A minibinder on the hydrophobic surface of a cyanobacterial PAP fibrillin

The binder covered a largely hydrophobic surface of PAP fibrillin from Cyanophyceae, formed by several strands, a short helix and neighbouring loops. It was a 64-residue design with two helices and a short C-terminal tail. All structures and binding effects described here were predicted by computation, not measured.

Target sequence: MSIVTETKQALMTAIATIAADENLAAGTPLTDLKLDQTIADQLEIKTLAVEAENPNPNPLKTCPEFLDGAWLLIYSTAREIQVLNSLPLGFQLGRVYQVIDVATKGFYNQAFCKHATNFVEGYVTVNATFSVAPTPADGIPDRKINVDFNQRSIFITKILGLPFFSKKAISTVSARNPVGRIPSLTLTYLDEDFRIGRGGDGSLFILKKVTEIKP

Starting binder: SDEYYEPLTEEDIEYLEKILEEMKKLYEILESGEELTEEQIEQIIENAKEDMKELFKYFVFPGI

Predicted structure:
């Protein structure tokens, strides 16, 4: 059942308005990299307000099924997203998704991109498994996942402006897990169609549920 | 301390930009109107595929 609150709507509206003001391509995630600090601080305040109204503080125990499905990234402070969204020389990041299969405790991240108007378009998938992280001694249980990245598969969908290929990967390689740390995410807000997560490095991820994947 | 980072160092960004400079050059050859052999077009396509593969190495942890 979808929850509609004033704080959730205010945050989503703020993200959409800023993205429009920045002339972002449709669906591309907003980042804080080029924002005025006052605007970025206000987004953090709005995010905290939504998190304070989290209906599911222990979602991995009480409603893990809400994670199931496709999620579109709409805002992030993560360095990887900041860099990819700002690359020059004809590069354009497109939509970034995470597709979660709760039954298998797996997911894949899928990011679209293109180079120039009619040169190359493609996407990458990075699949992983996840598990419930141990509760910290003074932490909140059942809201943090540990992630084990497995494979990266790279797809080209257009070359020279033509739909050049089937959906066959041009490369599949072992995914790169970070050295010295287990990748993790804390779910600080979850309802049926909206979620907020914070990485171990403090990075923010705001996602909305979608019914289809598109570039 | 808290930066267990991930390969997006300044050196990584410089490398990504070198990849994109090559892709831009490939695109400019195709746009030049220069008459290209089938073999030359195939080589440009293969170079672009390799450049995309290198670029996509940096798409490991988006959104998580």
């Amino acid at each position: 059942m979808s929850i509609v609150t004033e704080t959730k709507q205010a945050l989503m509206t703020a993200i959409a308005t800023i993205a429009a003001d920045e002339n972002l391509a449709a669906g591309t995630p907003l980042t804080d990299l080029k924002l005025d600090q006052t605007i970025a601080d206000q987004l953090e305040i709005k995010t905290l307000a939504v998190e304070a109204e989290n209906p599911n503080p222990n979602p991995l125990k009480t409603c893990p099924e809400f994670l199931d499905g496709a999620w579109l990234l709409i805002y992030s402070t993560a360095r990887e997203i900041q860099v990819l969204n700002s690359l020059p020389l004809g590069f354009q990041l497109g939509r970034v998704y995470q597709v979660i299969d709760v039954a298998t405790k797996g997911f894949y991240n899928q990011a679209f991109c293109k180079h120039a108007t009619n040169f190359v378009e493609g996407y990458v998938t990075v699949n992983a498994t996840f598990s419930v992280a141990p509760t910290p001694a003074d932490g909140i249980p059942d809201r943090k996942i540990n992630v084990d990245f497995n494979q990266r598969s790279i797809f080209i969908t257009k070359i020279l402006g033509l739909p050049f290929f089937s959906k066959k990967a041009i490369s599949t390689v072992s995914a790169r897990n970070p050295v010295g740390r287990i990748p993790s995410l804390t779910l600080t807000y979850l309802d049926e169609d909206f979620r907020i997560g914070r990485g171990g490095d403090g990075s923010l991820f705001i996602l909305k549920k979608v019914t289809e994947i598109k570039p | 301390s808290d930066e267990y980072y991930e390969p997006l160092t300044e050196e990584d960004i410089e490398y990504l930009e070198k990849i994109l400079e090559e892709m831009k050059k490939l695109y400019e050859i195709l746009e030049s109107g220069e008459e290209l052999t089938e073999e030359q077009i195939e080589q440009i396509i293969e170079n672009a595929k390799e450049d995309m593969k290198e670029l996509f190495k940096y798409f490991v942890f988006p959104g998580i």

Each mutant was built on the best design so far, the baseline, and compared with it. Substituted residues belong to the binder, and the residues they touch to the target.

The first mutant combined Met52 to Gln and Lys57 to Gly in the second helix. Met52 had rested against target Val120 and Ile156, while the Lys57 backbone had hydrogen-bonded to Arg152 and Arg176. There was reason to expect stronger binding from this pair, which became the baseline. Gln52 retained the packing and added a hydrogen bond to the Glu121 backbone, while Gly57 kept only the Arg152 bond. The binder also shifted on the target, making the gain hard to assign.

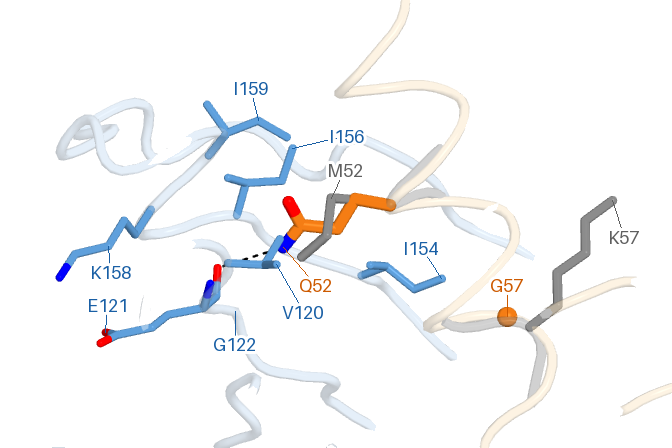
Met52 to Gln and Lys57 to Gly near target Val120, Glu121 and Ile156, with old side chains gray, new ones orange and target residues blue. Here and below, any dashes link polar atoms that lie close in one sampled model; the description keeps to bonds found in a majority of the models.

The next mutant carried Leu20 to Phe, Leu26 to Glu, Lys49 to Ser and Ile64 to Arg. In the first helix, Leu20 had touched target Phe91, His115 and Phe119, and Leu26 had touched Leu160. Lys49 had met Ile156 and Phe164, and Ile64 had met Asn109 and Phe205. When these were introduced, the predicted complex was far weaker, and the binder could not be placed reliably. Putting charged or small polar groups against hydrophobic partners may have been responsible.

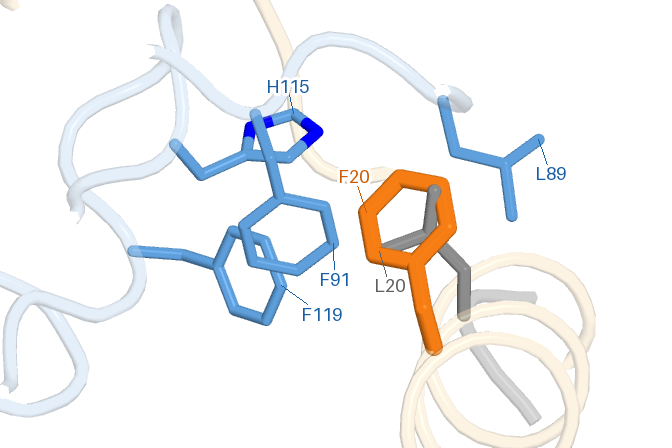
Leu20 to Phe beside target Phe91, His115 and Phe119.

Met23 to Leu altered a first-helix residue lying against target Phe119 and Val120. Predicted affinity declined steeply from the baseline, with no dependable binding geometry. The contacts did not explain so large an effect from so conservative a change.

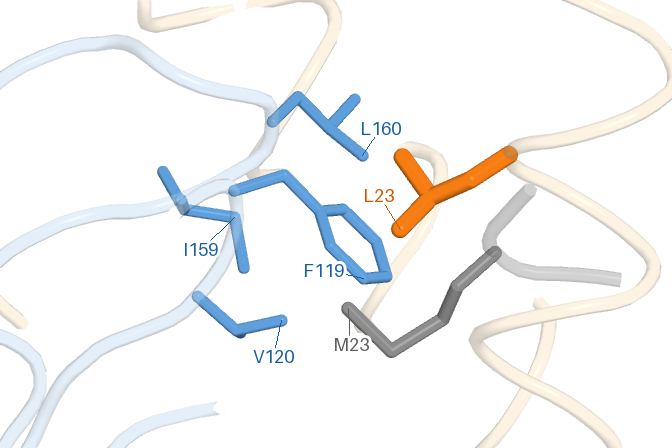
Met23 to Leu, overlaid on the baseline pose near target Phe119 and Val120.

Glu3 to Pro, Glu17 to Lys, Met23 to Ile and Tyr27 to Arg came together. The old residues had touched, respectively, target Val179, Leu89, the Phe119 and Val120 pair, and Leu160. These substitutions had a neutral influence on predicted binding, and the baseline stayed. Pro3 made no lasting contact, Lys17 kept Leu89, and Ile23 kept only Val120. Arg27 reached Phe119 and hydrogen-bonded to the Leu160 backbone, perhaps offsetting the losses. Methionine was evidently not indispensable at position 23, at least in this company.

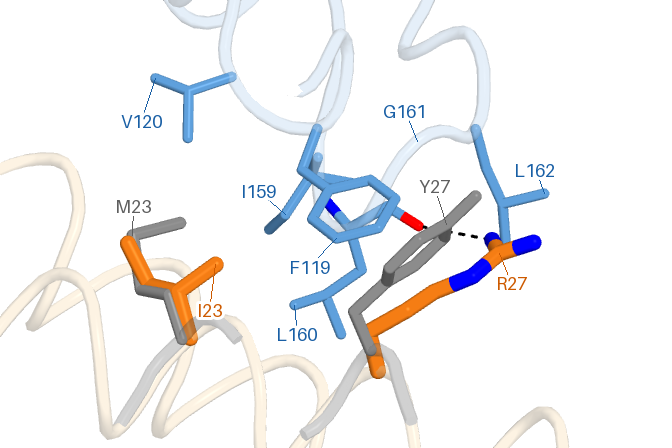
Met23 to Ile and Tyr27 to Arg near target Phe119, Val120 and Leu160.

Another mutant joined Leu8 to Tyr, Lys49 to Ile, Pro62 to Tyr and Gly63 to Trp. Leu8 had touched target Pro88, and Lys49 had touched Ile156 and Phe164. In the tail, Pro62 had lain on Glu80 and Leu84, and the Gly63 backbone had bonded to Asn109. With all four present, the binder's hold was predicted to tighten, and this became the baseline. Tyr8 kept Pro88, and Ile49 added Ile170. Tyr62 met Val126, Ala175 and Arg176, bonding to the backbone of the last. Trp63 settled among Ile81, Leu84, Val96, Ala111 and Phe205 and gained a further hydrogen bond to Asn109. Greater hydrophobic burial probably helped, although no substitution was isolated.

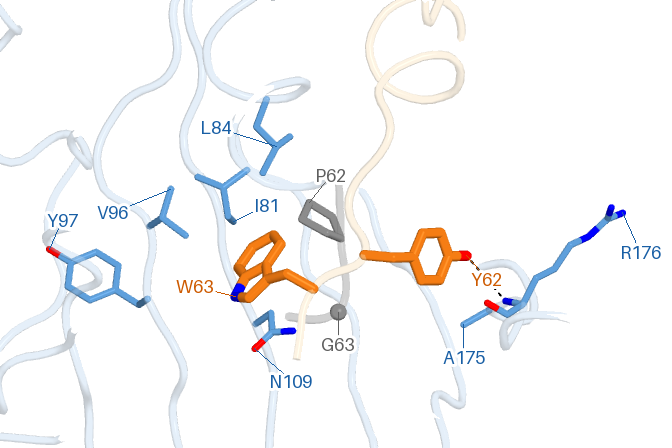
Gly63 to Trp and Pro62 to Tyr among target Ile81, Leu84, Asn109 and Arg176.

Tyr62 to Trp enlarged the ring adjoining target Val126, Ala175 and Arg176. Predicted affinity was essentially unaltered, and tyrosine was retained. Trp62 touched only Val126 and lacked the Arg176 hydrogen bond, suggesting that this bond contributed little.

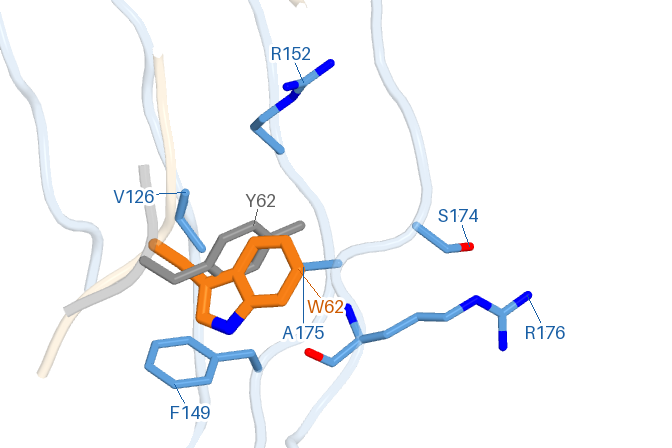
Tyr62 to Trp near target Val126, Ala175 and Arg176.

Val60 to Phe changed a residue at the end of the second helix that had touched only target Val83. There was reason to expect stronger binding, and the mutant became the baseline. Phe60 lay against Leu84, Ala111, Cys113 and Val124, with its backbone bonded to Arg152, and the binder's Trp63 gained Val124 and Val126. The ring probably filled hydrophobic space over the strands that valine could not reach.

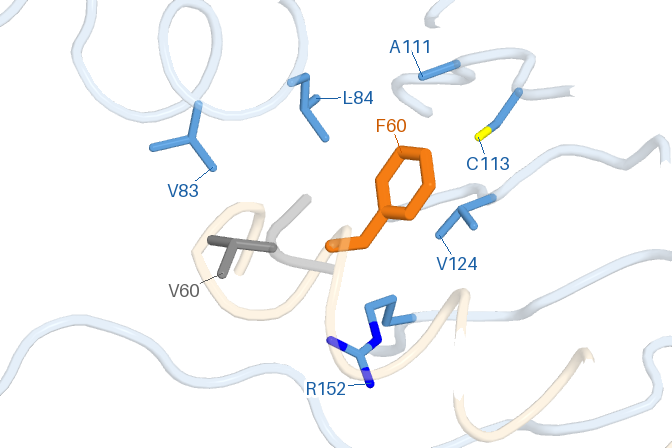
Val60 to Phe among target Leu84, Ala111, Cys113 and Val124.

Phe59 to Thr, Phe60 to Arg, Phe61 to Lys and Ile64 to Val then altered the same region. Phe59 had covered target Leu87, Pro88 and Phe91, and Phe60 the patch just described. Phe61 had packed against and bonded to Arg176, while Ile64 by now touched Val126, Phe149, Ala175 and Arg176. When these were introduced, the modelled complex was far weaker. Thr59 only grazed Val124, Arg60 met only Arg152, Lys61 had no stable partner, and Val64 moved to Phe205. Lost aromatic packing, and positive charges near target arginines, were plausible causes.

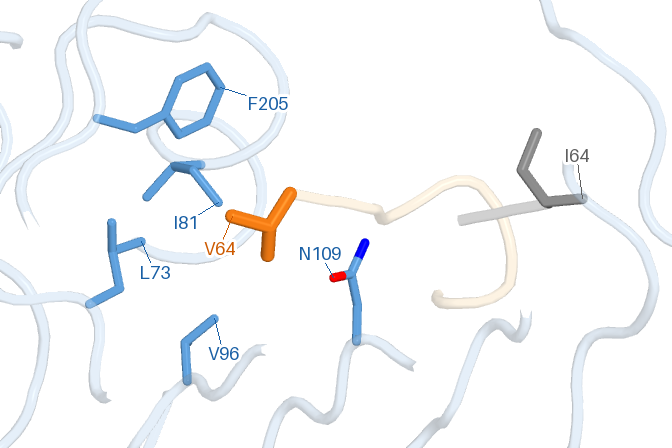
Ile64 to Val near target Val96, Asn109 and Phe205, with the old binder overlaid on the new pose.

Tyr27 to Arg was paired with Phe56 to Tyr. Tyr27 had touched target Leu160, and Phe56, in the second helix, had lain among Cys113, Val120, Gly122, Val124 and Ile154. Predicted affinity showed no real departure from the baseline, which was kept. Arg27 added Phe119, while Tyr56 lost Val120 but hydrogen-bonded to the backbones of Cys113 and Gly122. Those bonds may only have repaid the cost of burying a hydroxyl.

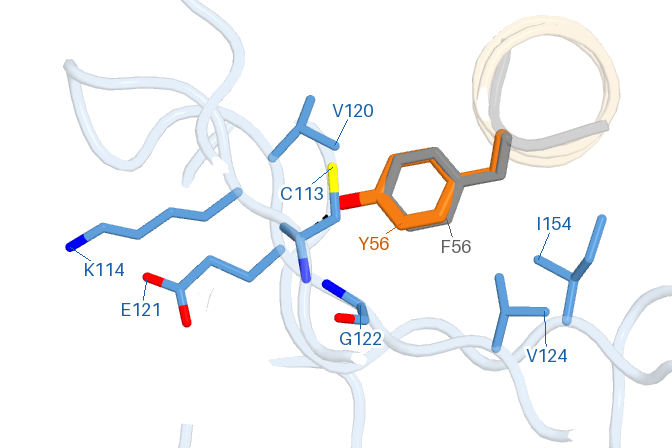
Phe56 to Tyr among target Cys113, Gly122, Val124 and Ile154.

Tyr8 to Leu and Phe61 to Val replaced loop residues touching target Pro88 and Arg176, respectively. The pair had a neutral influence on computed binding and was not adopted. Leu8 kept Pro88, and the Val61 backbone bonded to Arg152 instead of Arg176. Neither position appeared to need a ring.

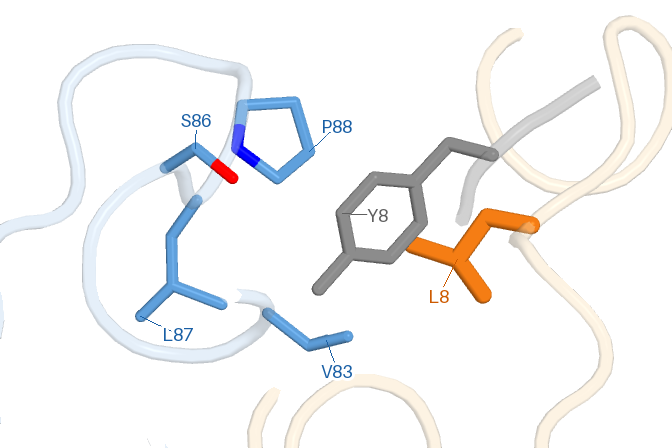
Tyr8 to Leu beside target Val83 and Pro88.

Gln52 to Met reverted a residue that touched target Val120, Ile156 and Ile159 and bonded to the Glu121 backbone. With methionine present, the binder's hold was predicted to stay about the same, and glutamine remained. Met52 kept the packing without the hydrogen bond. The first mutant's gain may therefore have owed more to Gly57, although the background had since changed.

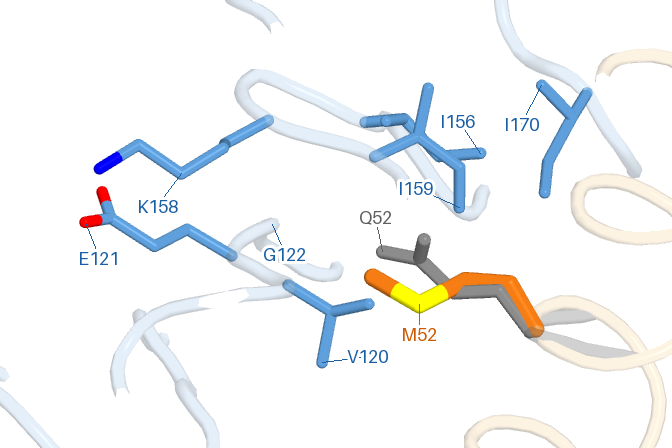
Gln52 to Met near target Val120, Glu121, Ile156 and Ile159.

Leu55 to Ile accompanied Ile64 to Pro. Leu55, in the second helix, had touched target Phe91, and Ile64 had touched Val126, Phe149, Ala175 and Arg176. Predicted affinity was compromised. Ile55 kept Phe91, but Pro64 moved to Ser184, Leu185 and Phe205, its backbone bonding to Gln98. The binder's Phe60 lost Leu84 and Ala111, so a redirected tail may have disturbed the neighbouring packing.

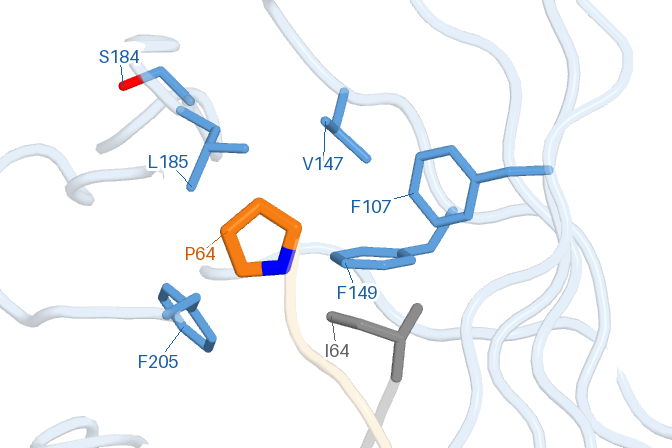
Ile64 to Pro near target Ser184, Leu185 and Phe205, with the old binder overlaid on the new pose.

Ala48 to Gly removed a second-helix methyl group that touched target Ile159 and Leu160. There was reason to expect neither stronger nor weaker binding, and alanine stayed. Gly48 scarcely reached either residue, suggesting that this small contact was dispensable.

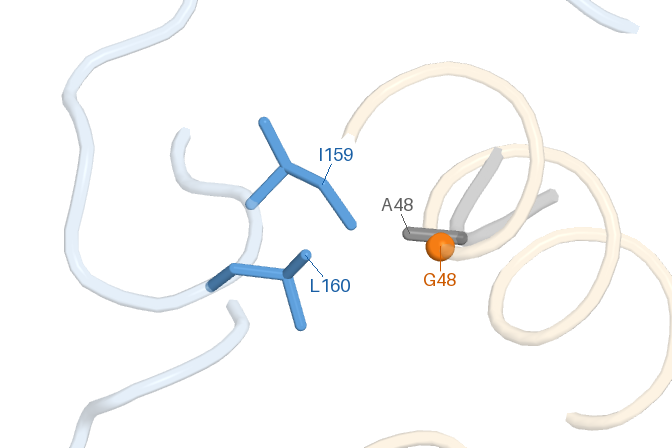
Ala48 to Gly beside target Ile159 and Leu160.

Phe59 to Ile replaced the ring covering target Leu87, Pro88 and Phe91. When it was introduced, the predicted complex was weaker. Ile59 kept Leu87 and Phe91 but lost Pro88, and the binder's Phe56 lost Val124. A shorter, branched side chain probably fitted this site less well than a broad ring.

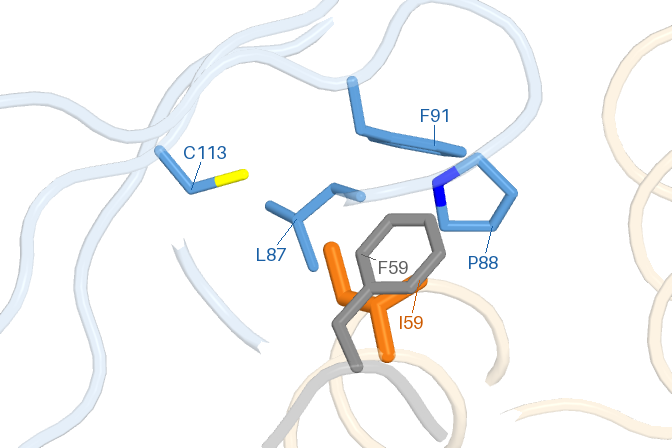
Phe59 to Ile beside target Leu87, Pro88 and Phe91.

Leu20 to Phe, Lys24 to Arg, Tyr27 to Asn and Phe59 to Met were combined. Leu20 had touched target Phe91 and Phe119, Lys24 had grazed Phe119, Tyr27 had met Leu160, and Phe59 had covered Leu87, Pro88 and Phe91. Computed affinity declined from the baseline. Phe20 added His115, Arg24 remained marginal, Asn27 moved to Phe119, and Met59 kept the same partners. The binder's Leu26 and Leu30 also left Leu160. That loss or the missing ring at position 59 could have been responsible.

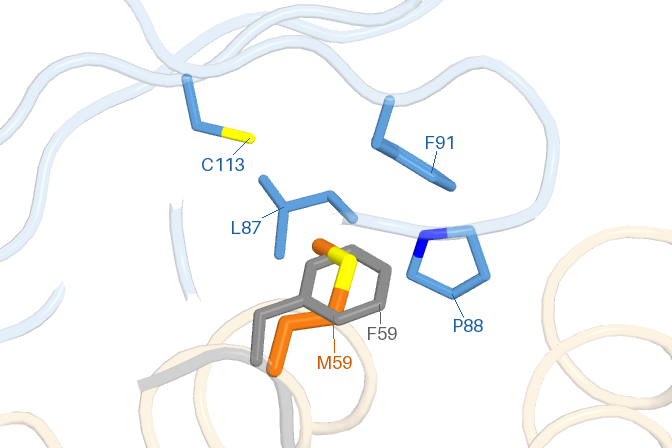
Phe59 to Met beside target Leu87, Pro88 and Phe91.

Ile45 to Pro and Phe59 to Pro both fell in the second helix, where Ile45 had only brushed target Leu160 and Phe59 had covered Leu87, Pro88 and Phe91. The pair strongly disfavored predicted binding, leaving no reliable placement. Proline cannot donate a backbone hydrogen bond, so helix disruption probably compounded the loss of the ring.

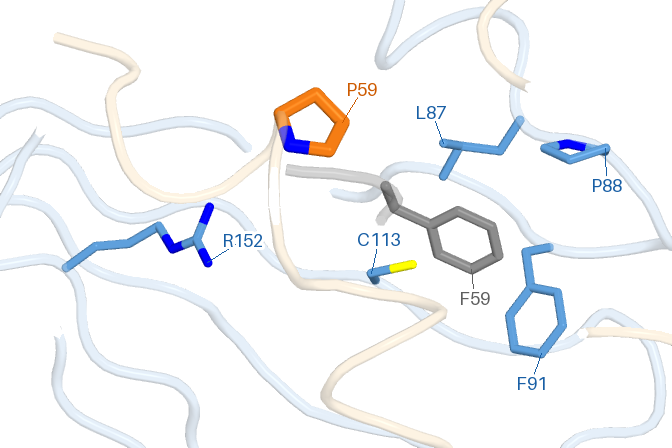
Phe59 to Pro, overlaid on the baseline pose near target Leu87, Pro88 and Phe91.

The best design overall was the baseline established by Val60 to Phe, which also carried Tyr8, Ile49, Gln52, Gly57, Tyr62 and Trp63. It was predicted to bind far better than the starting binder, through a confidently modelled interface.

Final binder: SDEYYEPYTEEDIEYLEKILEEMKKLYEILESGEELTEEQIEQIIENAIEDQKELFGYFFFYWI

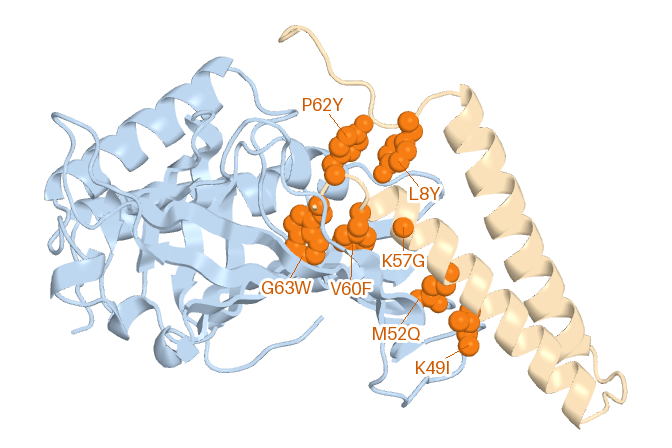
The final complex, with the target pale blue, the binder pale orange and side chains differing from the start as orange spheres.

The predictions favored large hydrophobic side chains at the end of the binder's second helix and in its tail. Phe60, over target Leu84, Ala111, Cys113 and Val124, and Phe59, against Leu87, Pro88 and Phe91, had the most direct support. Trp63 near Asn109, Ile64 near Phe149 and Ile49 against Ile156, Phe164 and Ile170 extended the packing, while Phe or Tyr at position 56 covered the strands. The first helix supplied nonpolar contacts to target Phe91, Phe119, Val120 and Leu160 through Leu20, Met23, Leu26 and Leu30.

Positions 8, 27, 48, 52, 61 and 62 tolerated some variation, and extra hydrogen bonds alone brought no evident predicted gain. The predictions argued against losing the ring at position 59 and against leucine at 23. With less certainty, because the substitutions came in groups, they also disfavored Phe at 20, charged residues facing hydrophobic patches, and proline in the second helix or at position 64.